The target is a bacterial HPt domain-containing protein.

Target sequence: MTIVYEIDKELEEIVPAFMNARNKDIELLKNFFAEKNYEEIRSIGHKVKGTAGSYEFMGLSEIGGKMEKAATDHDDASLEKLIVEYEDHVSQIQIKYI

Starting nanobody, numbered sequentially along the chain: QVQLQESGGGLVQAGGSLRLSCAASGSIVSINEMGWYRQAPGKQRELVAHSFVGGEIFYADSVKGRFTISRDNAKNTVYLQMNSLKPEDTAVYYCNAIQKLGRRRYKAYWGQGTQVTVSS

Folding the sequences together gives this model.
Amino acid sequence: MTIVYEIDKELEEIVPAFMNARNKDIELLKNFFAEKNYEEIRSIGHKVKGTAGSYEFMGLSEIGGKMEKAATDHDDASLEKLIVEYEDHVSQIQIKYI
Amino acid sequence: QVQLQESGGGLVQAGGSLRLSCAASGSIVSINEMGWYRQAPGKQRELVAHSFVGGEIFYADSVKGRFTISRDNAKNTVYLQMNSLKPEDTAVYYCNAIQKLGRRRYKAYWGQGTQVTVSS
């Protein structure tokens, strides 16, 4: 299954770095969750929400915002599901430059 | 139109430091992101550091811990502090800015570049 994002081609030189950062966040999120390091999860969620939102990766931005809130609330059940959802989402992204 | 002007390049010994500056002028409203790229002879241009909207900063792995991007919004200027320079950092360094024009519409601007040469 794929999730297609249509992105202005003016962004084509920065989007690979953006995607690389989002992939590195997967392992960080898993490790911080195992450590119950909610502040670091919140920080990643906030970062993803803002940066993905600015590039109009809106599905990804929404997941980031949900992780931020769940981390703020120390909501382990939600965080566990959201981190899986985040990894699945990022792994399925395809970029179509327009 | 937005114009970007880099300065601060030059020749430096390995282990040394340089500070690059890039001033933005013109129609600078809605420029939320600025960054630095570099291009060595015979190589593709690569991203070095970028300041995203919302404050996230990206660094290429090859410069992480050695280079620091910062921004002075009052002067519409972005800086790249380059410490512990290596010969492999030798390149033309380009300033970049991204302006959001509307939903799913962006414009990227580029400076003309400044040469950084790191001798052994």
């Amino acid at each position: 299954m794929t999730i297609v994002y249509e992105i202005d081609k003016e962004l084509e030189e920065i989007v690979p770095a953006f995607m690389n950062a989002r992939n590195k966040d997967i392992e960080l999120l898993k490790n911080f969750f195992a450590e119950k390091n909610y502040e670091e999860i919140r920080s990643i969620g906030h970062k993803v929400k803002g940066t993905a939102g600015s590039y109009e990766f809106m599905g990804l931005s929404e997941i980031g915002g949900k992780m931020e809130k769940a981390a703020t609330d120390h909501d382990d059940a939600s965080l566990e599901k959201l981190i899986v959802e985040y990894e699945d989402h990022v792994s399925q992204i395809q970029i179509k430059y327009i | 139109q937005v114009q970007l002007q880099e300065s601060g390049g030059g020749l430096v010994q390995a282990g040394g430091s340089l500070r690059l500056s890039c001033a933005a002028s013109g129609s600078i409203v809605s420029i939320n992101e600025m960054g630095w790229y570099r291009q060595a002879p015979g190589k593709q241009r690569e991203l070095v550091a970028h300041s995203f909207v919302g404050g996230e900063i990206f660094y290429a792995d090859s410069v992480k811990g050695r280079f620091t991007i910062s921004r002075d919004n009052a002067k519409n200027t972005v800086y790249l502090q380059m410490n512990s320079l290596k010969p492999e950092d030798t390149a033309v360094y380009y300033c970049n800015a991204i302006q959001k024009l509307g939903r799913r519409r962006y414009k990227a601007y580029w400076g003309q570049g400044t040469q950084v040469t790191v001798s052994s």

All structures and effects on binding described here are computational predictions, not measurements.

## Design 1: positions 52 and 56

Two replacements in the binder's CDR2, phenylalanine 52 to histidine and glutamate 56 to aspartate, improve predicted binding over the starting nanobody. Phe52 lies against the target's Ile14, Phe18, Thr51 and Tyr55, whereas the more polar His52 hydrogen-bonds to target Thr51 and Ser54. Asp56 keeps the salt bridge to target Arg22 but loses the one to Lys47. The binder's Phe58 gains contact with target Ile14, Phe18 and Ala21. Neither replacement can be credited alone, and both are carried forward.

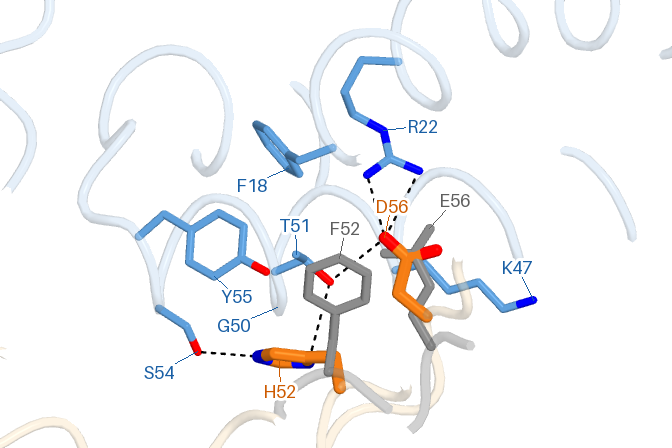
Phenylalanine 52 to histidine and glutamate 56 to aspartate near target Arg22, Lys47, Thr51 and Ser54, with old side chains gray, new ones orange and target residues blue. Throughout, dashed lines are the polar contacts of just the one model drawn; the text follows the consensus of the predictions, so the two can differ.

## Design 2: position 58

Changing phenylalanine 58 to valine in CDR2 probably leaves the nanobody binding far less tightly than the best design so far. The ring covers the target's Ile14, Ala17, Phe18 and Ala21, while valine reaches only Ala21. This hydrophobic patch appears to need a larger side chain, and Phe58 stays.

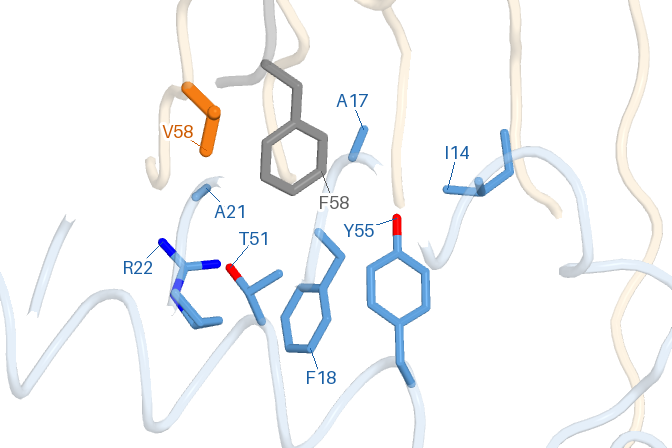
Phenylalanine 58 to valine, with target Ile14, Ala17, Phe18 and Ala21.

## Design 3: position 52

Replacing histidine 52 with leucine is a predicted setback. Leucine cannot make histidine's side-chain hydrogen bonds to target Thr51 and Ser54, and rests on Ile14 and Ala17 instead. The binder's Asp56 also loses its hold on target Thr51, though it gains a salt bridge to Lys47. Polar contacts seem more useful here than added hydrophobic ones, and His52 is kept.

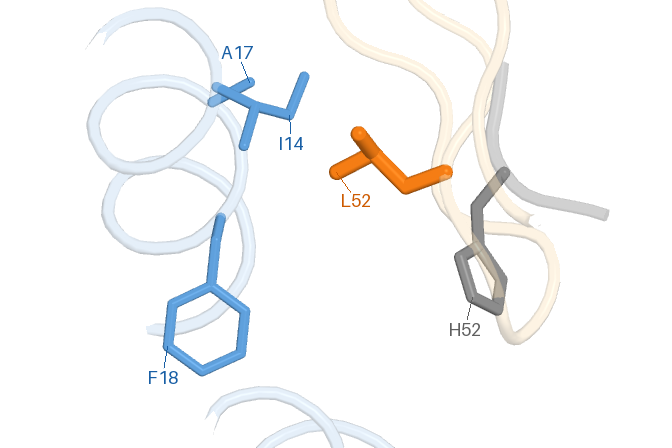
Histidine 52 to leucine, with target Ile14, Ala17 and Phe18 and the old binder laid onto the new pose.

## Design 4: position 100

With lysine 100 changed to methionine in CDR3, predicted binding stays about level with the best design so far. The salt bridge to the target's Glu56 gives way to packing against its Ser54 and Tyr55, and the binder's Arg104 loses its salt bridge to target Glu6. These charge pairs appear dispensable, but the replacement is not adopted.

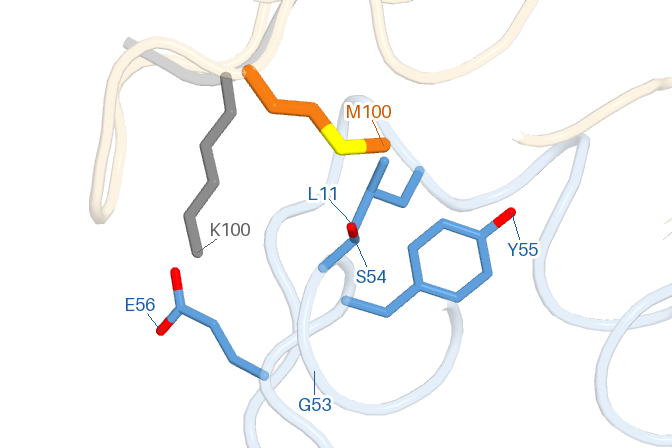
Lysine 100 to methionine, with target Ser54, Tyr55 and Glu56.

## Design 5: position 56

Changing aspartate 56 to threonine is expected to weaken binding greatly. Aspartate pairs with target Arg22, hydrogen-bonds to Thr51 and lies against Lys47. The variant cannot be placed reliably on the target, so its contacts are unknown. Loss of the negative charge is a plausible cause, and Asp56 stays.

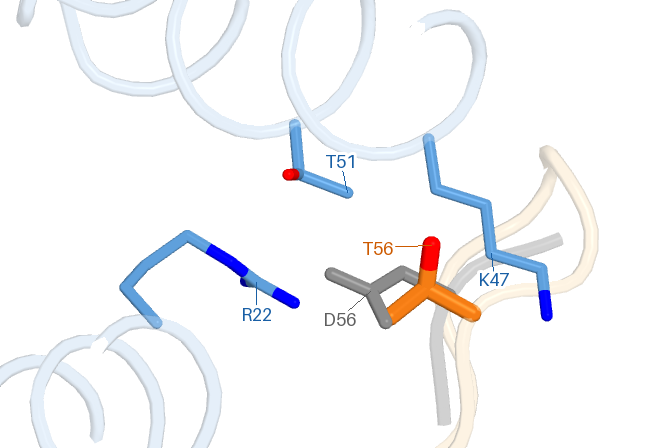
Aspartate 56 to threonine, with target Arg22, Lys47 and Thr51.

## Design 6: positions 32 and 105

Together, asparagine 32 to aspartate in CDR1 and arginine 105 to isoleucine in CDR3 are a large predicted setback. The original residues only graze the target's Ser54 and Asp8, respectively, and the variant's position on the target is uncertain. The contacts do not explain the result, and both replacements are dropped.

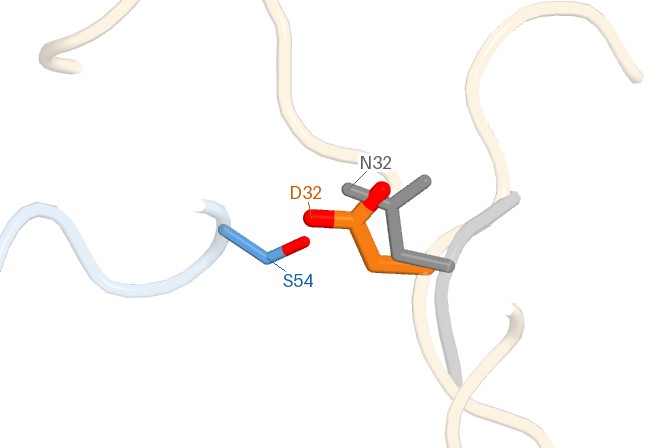
Asparagine 32 to aspartate near target Ser54, with the variant laid onto the earlier design's pose.

## Design 7: positions 56 and 106

With aspartate 56 changed to serine and tyrosine 106 to alanine, predicted binding deteriorates sharply, and no dependable model of the complex emerges. Serine lacks the charge to pair with target Arg22, and alanine removes a CDR3 ring that rests on target Asp8 and Leu11. Either loss could contribute, and neither replacement is kept.

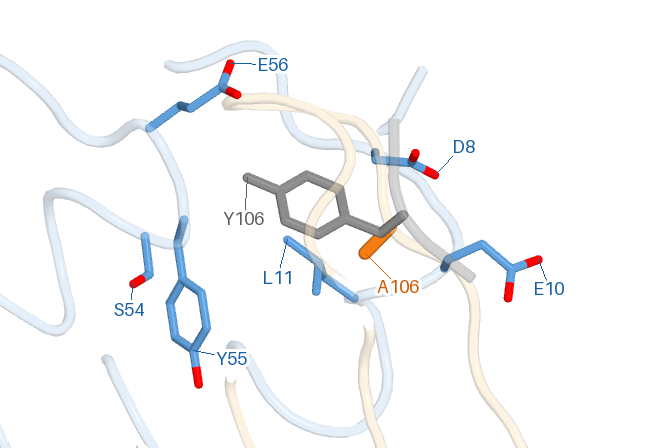
Tyrosine 106 to alanine near target Asp8, Leu11 and Ser54, with the variant laid onto the earlier design's pose.

## Design 8: position 100

Changing lysine 100 to asparagine probably leaves the nanobody binding about as tightly. Asparagine makes no consistent contact, while the binder's Arg104 switches its salt bridge from target Glu6 to target Glu56. As with methionine, the lysine's charge appears unnecessary, although Lys100 is retained.

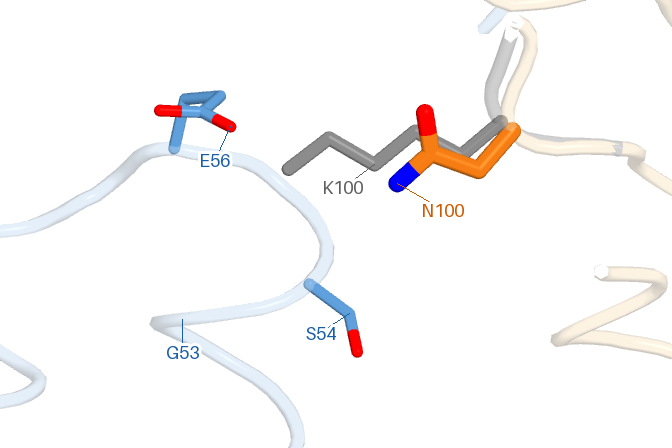
Lysine 100 to asparagine, with target Gly53, Ser54 and Glu56.

## Design 9: position 106

Replacing tyrosine 106 with histidine is a predicted improvement. Histidine preserves the packing on target Asp8 and Leu11 and the backbone hydrogen bond to Asp8. It trades a hydrogen bond to the backbone of target Ser54 for another to Asp8. A smaller ring able to donate a hydrogen bond may suit this acidic neighbor, and His106 joins the best design so far.

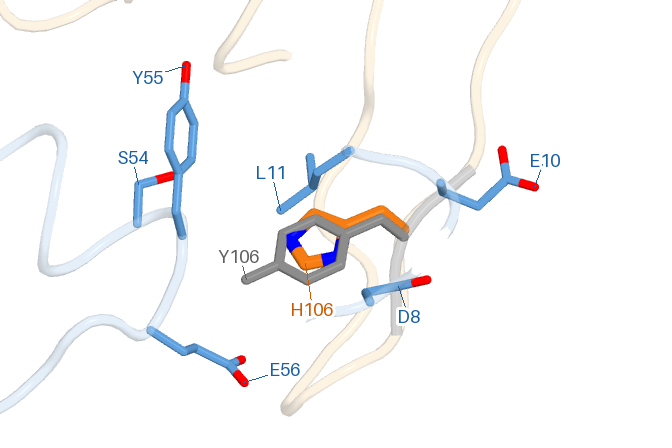
Tyrosine 106 to histidine, with target Asp8, Leu11 and Ser54.

## Design 10: position 107

With lysine 107 changed to glutamate in CDR3, predicted binding is essentially unchanged. Both side chains only brush the target's Glu10, which may be why reversing the charge matters so little. Lys107 stays.

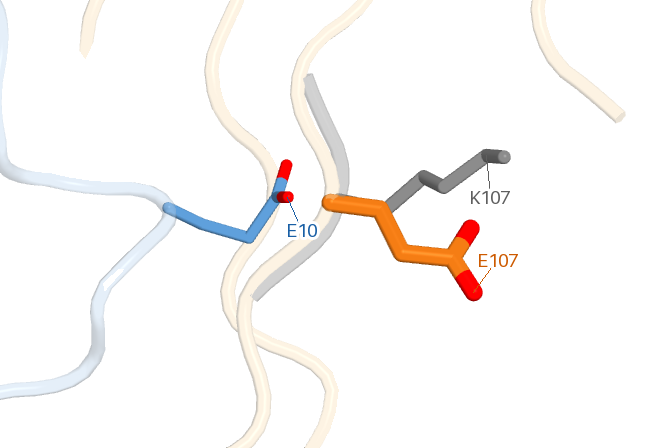
Lysine 107 to glutamate, with target Glu10.

## Design 11: position 58

Changing phenylalanine 58 to valine, now alongside His106, probably leaves the nanobody binding less tightly. Valine loses target Ile14 and Phe18 and scarcely reaches Ala17 and Ala21. The penalty is smaller than in design 2 but again suggests that this patch needs covering, so Phe58 is kept.

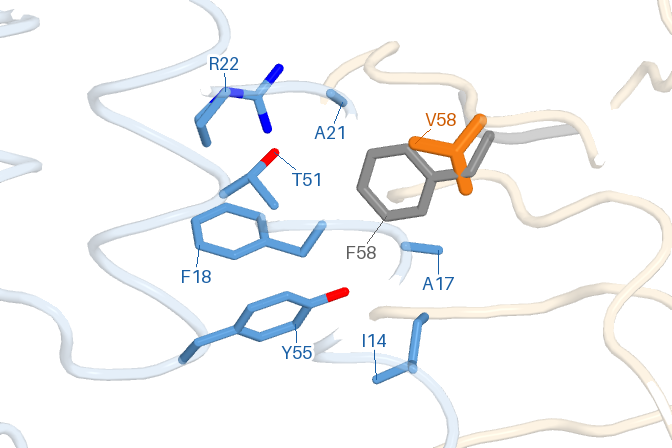
Phenylalanine 58 to valine, with target Ile14, Ala17, Phe18 and Ala21.

## Design 12: position 56

Replacing aspartate 56 with asparagine is a large predicted setback. Asparagine has nearly the same shape and still lies against target Lys47 and Thr51, but loses the salt bridge to Arg22 and the hydrogen bond to Thr51. This close comparison points to the carboxylate as the important feature, and Asp56 stays.

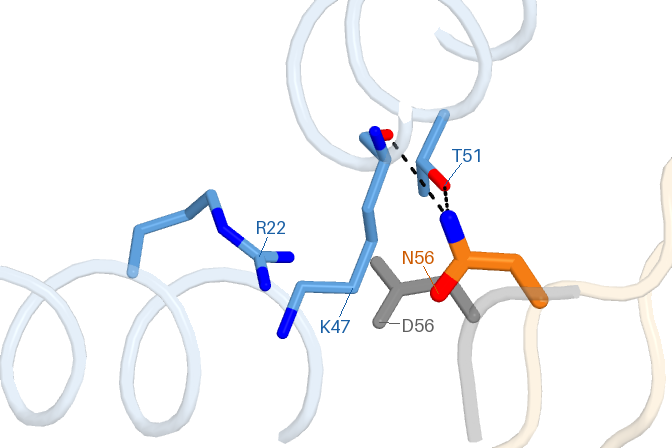
Aspartate 56 to asparagine, with target Arg22, Lys47 and Thr51.

## Design 13: positions 33 and 104

With glutamate 33 changed to glycine in CDR1 and arginine 104 to glycine in CDR3, predicted binding holds roughly steady. Position 33 loses its hydrogen bond to target Tyr55, but the binder's His50 forms one, perhaps compensating. Position 104 gives up target Glu6 and Ile98 while keeping its backbone hydrogen bond to target Glu56. The binder's His106 also loses its added bond to target Asp8, so that bond may not fully explain design 9. Neither replacement is adopted.

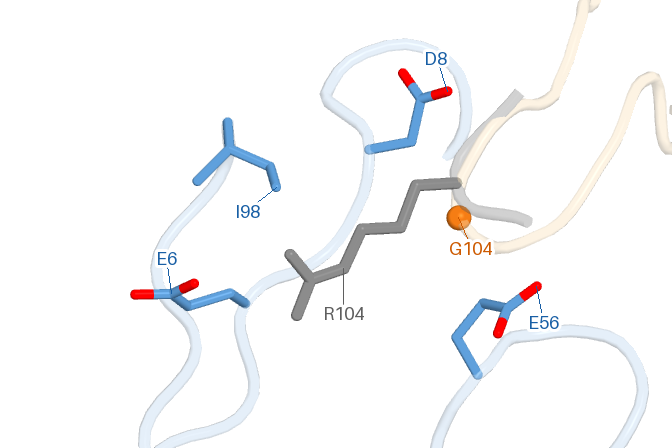
Arginine 104 to glycine, with target Glu6, Asp8, Glu56 and Ile98.

## Design 14: positions 33 and 56

Changing glutamate 33 to phenylalanine and aspartate 56 to valine is expected to weaken binding greatly. Phe33 trades a hydrogen bond to target Tyr55 for packing across Ile14, Ser54 and Tyr55. Val56 loses the polar bonds to target Arg22 and Thr51, and the binder's Phe58 loses much of its patch. The result fits the other uncharged residues at position 56, though Phe33 may contribute. Both are dropped.

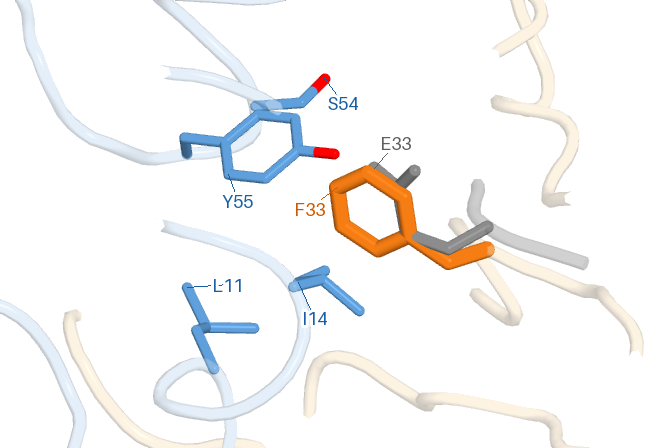
Glutamate 33 to phenylalanine, with target Leu11, Ile14, Ser54 and Tyr55.

## Design 15: position 54

Replacing glycine 54 with serine in CDR2 is a predicted improvement. Glycine only grazes the target's His46, whereas serine hydrogen-bonds to its Thr51. The small hydroxyl side chain probably extends the polar network that the binder's His52 and Asp56 make in this region. The replacement is carried forward.

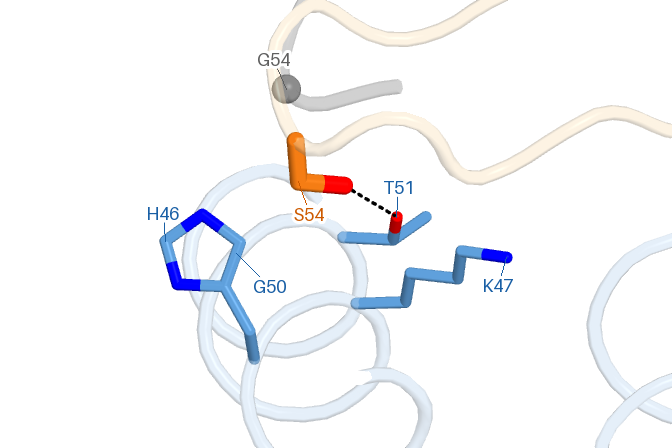
Glycine 54 to serine, with target His46, Lys47, Gly50 and Thr51.

## Design 16: position 56

With aspartate 56 returned to glutamate, predicted binding stays close to that of the best design so far. Glutamate keeps the salt bridge to target Arg22, the hydrogen bond to Thr51 and the contact with Lys47. Charge thus seems to matter more than length, which hints that His52 supplies the gain in design 1. Asp56 is retained.

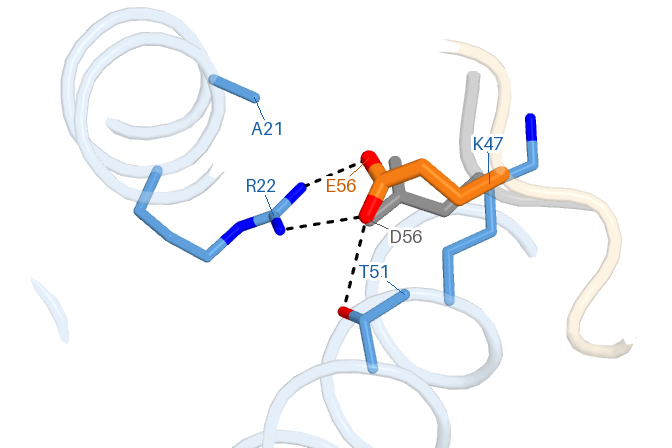
Aspartate 56 to glutamate, with target Arg22, Lys47 and Thr51.

## Design 17: positions 33 and 103

Changing glutamate 33 to aspartate and arginine 103 to phenylalanine probably leaves the nanobody binding about as tightly. The shorter acid still touches and hydrogen-bonds to target Tyr55. In CDR3, Phe103 rests on the target's Glu56, which the arginine hardly reaches, but the pair brings no evident benefit and is not kept.

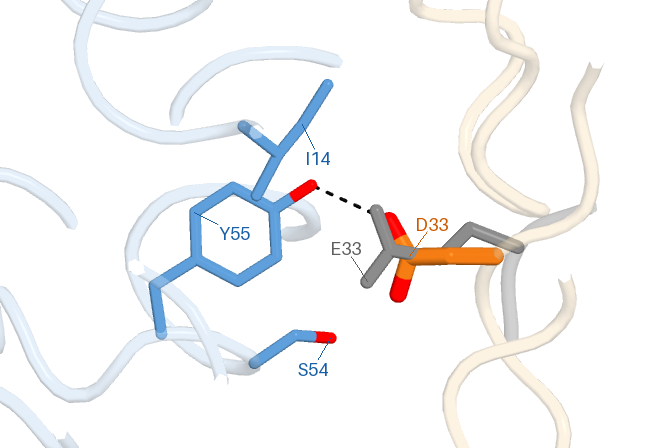
Glutamate 33 to aspartate, with target Ile14, Ser54 and Tyr55.

## What the predictions favor

Design 15 is the best overall, with a confidently modelled interface and far better predicted binding than the start. It combines phenylalanine 52 to histidine, glycine 54 to serine, glutamate 56 to aspartate and tyrosine 106 to histidine.

Final sequence: QVQLQESGGGLVQAGGSLRLSCAASGSIVSINEMGWYRQAPGKQRELVAHSHVSGDIFYADSVKGRFTISRDNAKNTVYLQMNSLKPEDTAVYYCNAIQKLGRRRHKAYWGQGTQVTVSS

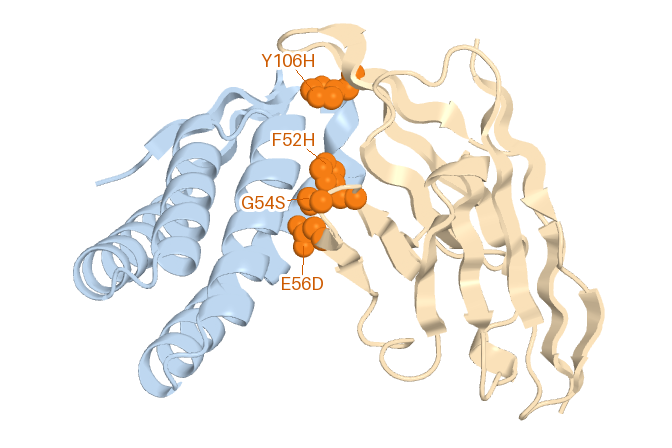
The final complex, with the target pale blue, the binder pale orange and side chains that differ from the start as orange spheres.

The predictions place the clearest requirements on CDR2. They favor aspartate or glutamate at binder position 56 to meet target Arg22, and a large hydrophobic ring at 58 to cover target Ile14, Ala17, Phe18 and Ala21. Hydrogen-bonding side chains, histidine at 52 and serine at 54, suit the surface around target Thr51. In CDR3, histidine at 106 is preferred over tyrosine beside target Asp8 and Leu11.

Binder positions 33, 100, 103, 104 and 107 tolerate several replacements, although some are tested only in pairs. The framework contacts, including binder Arg45 with target Glu13 and binder Asp61 with target Lys24, remain untested. The predictions argue against an uncharged residue at 56, a side chain as small as valine at 58, leucine at 52, and the combination of aspartate at 32 with isoleucine at 105.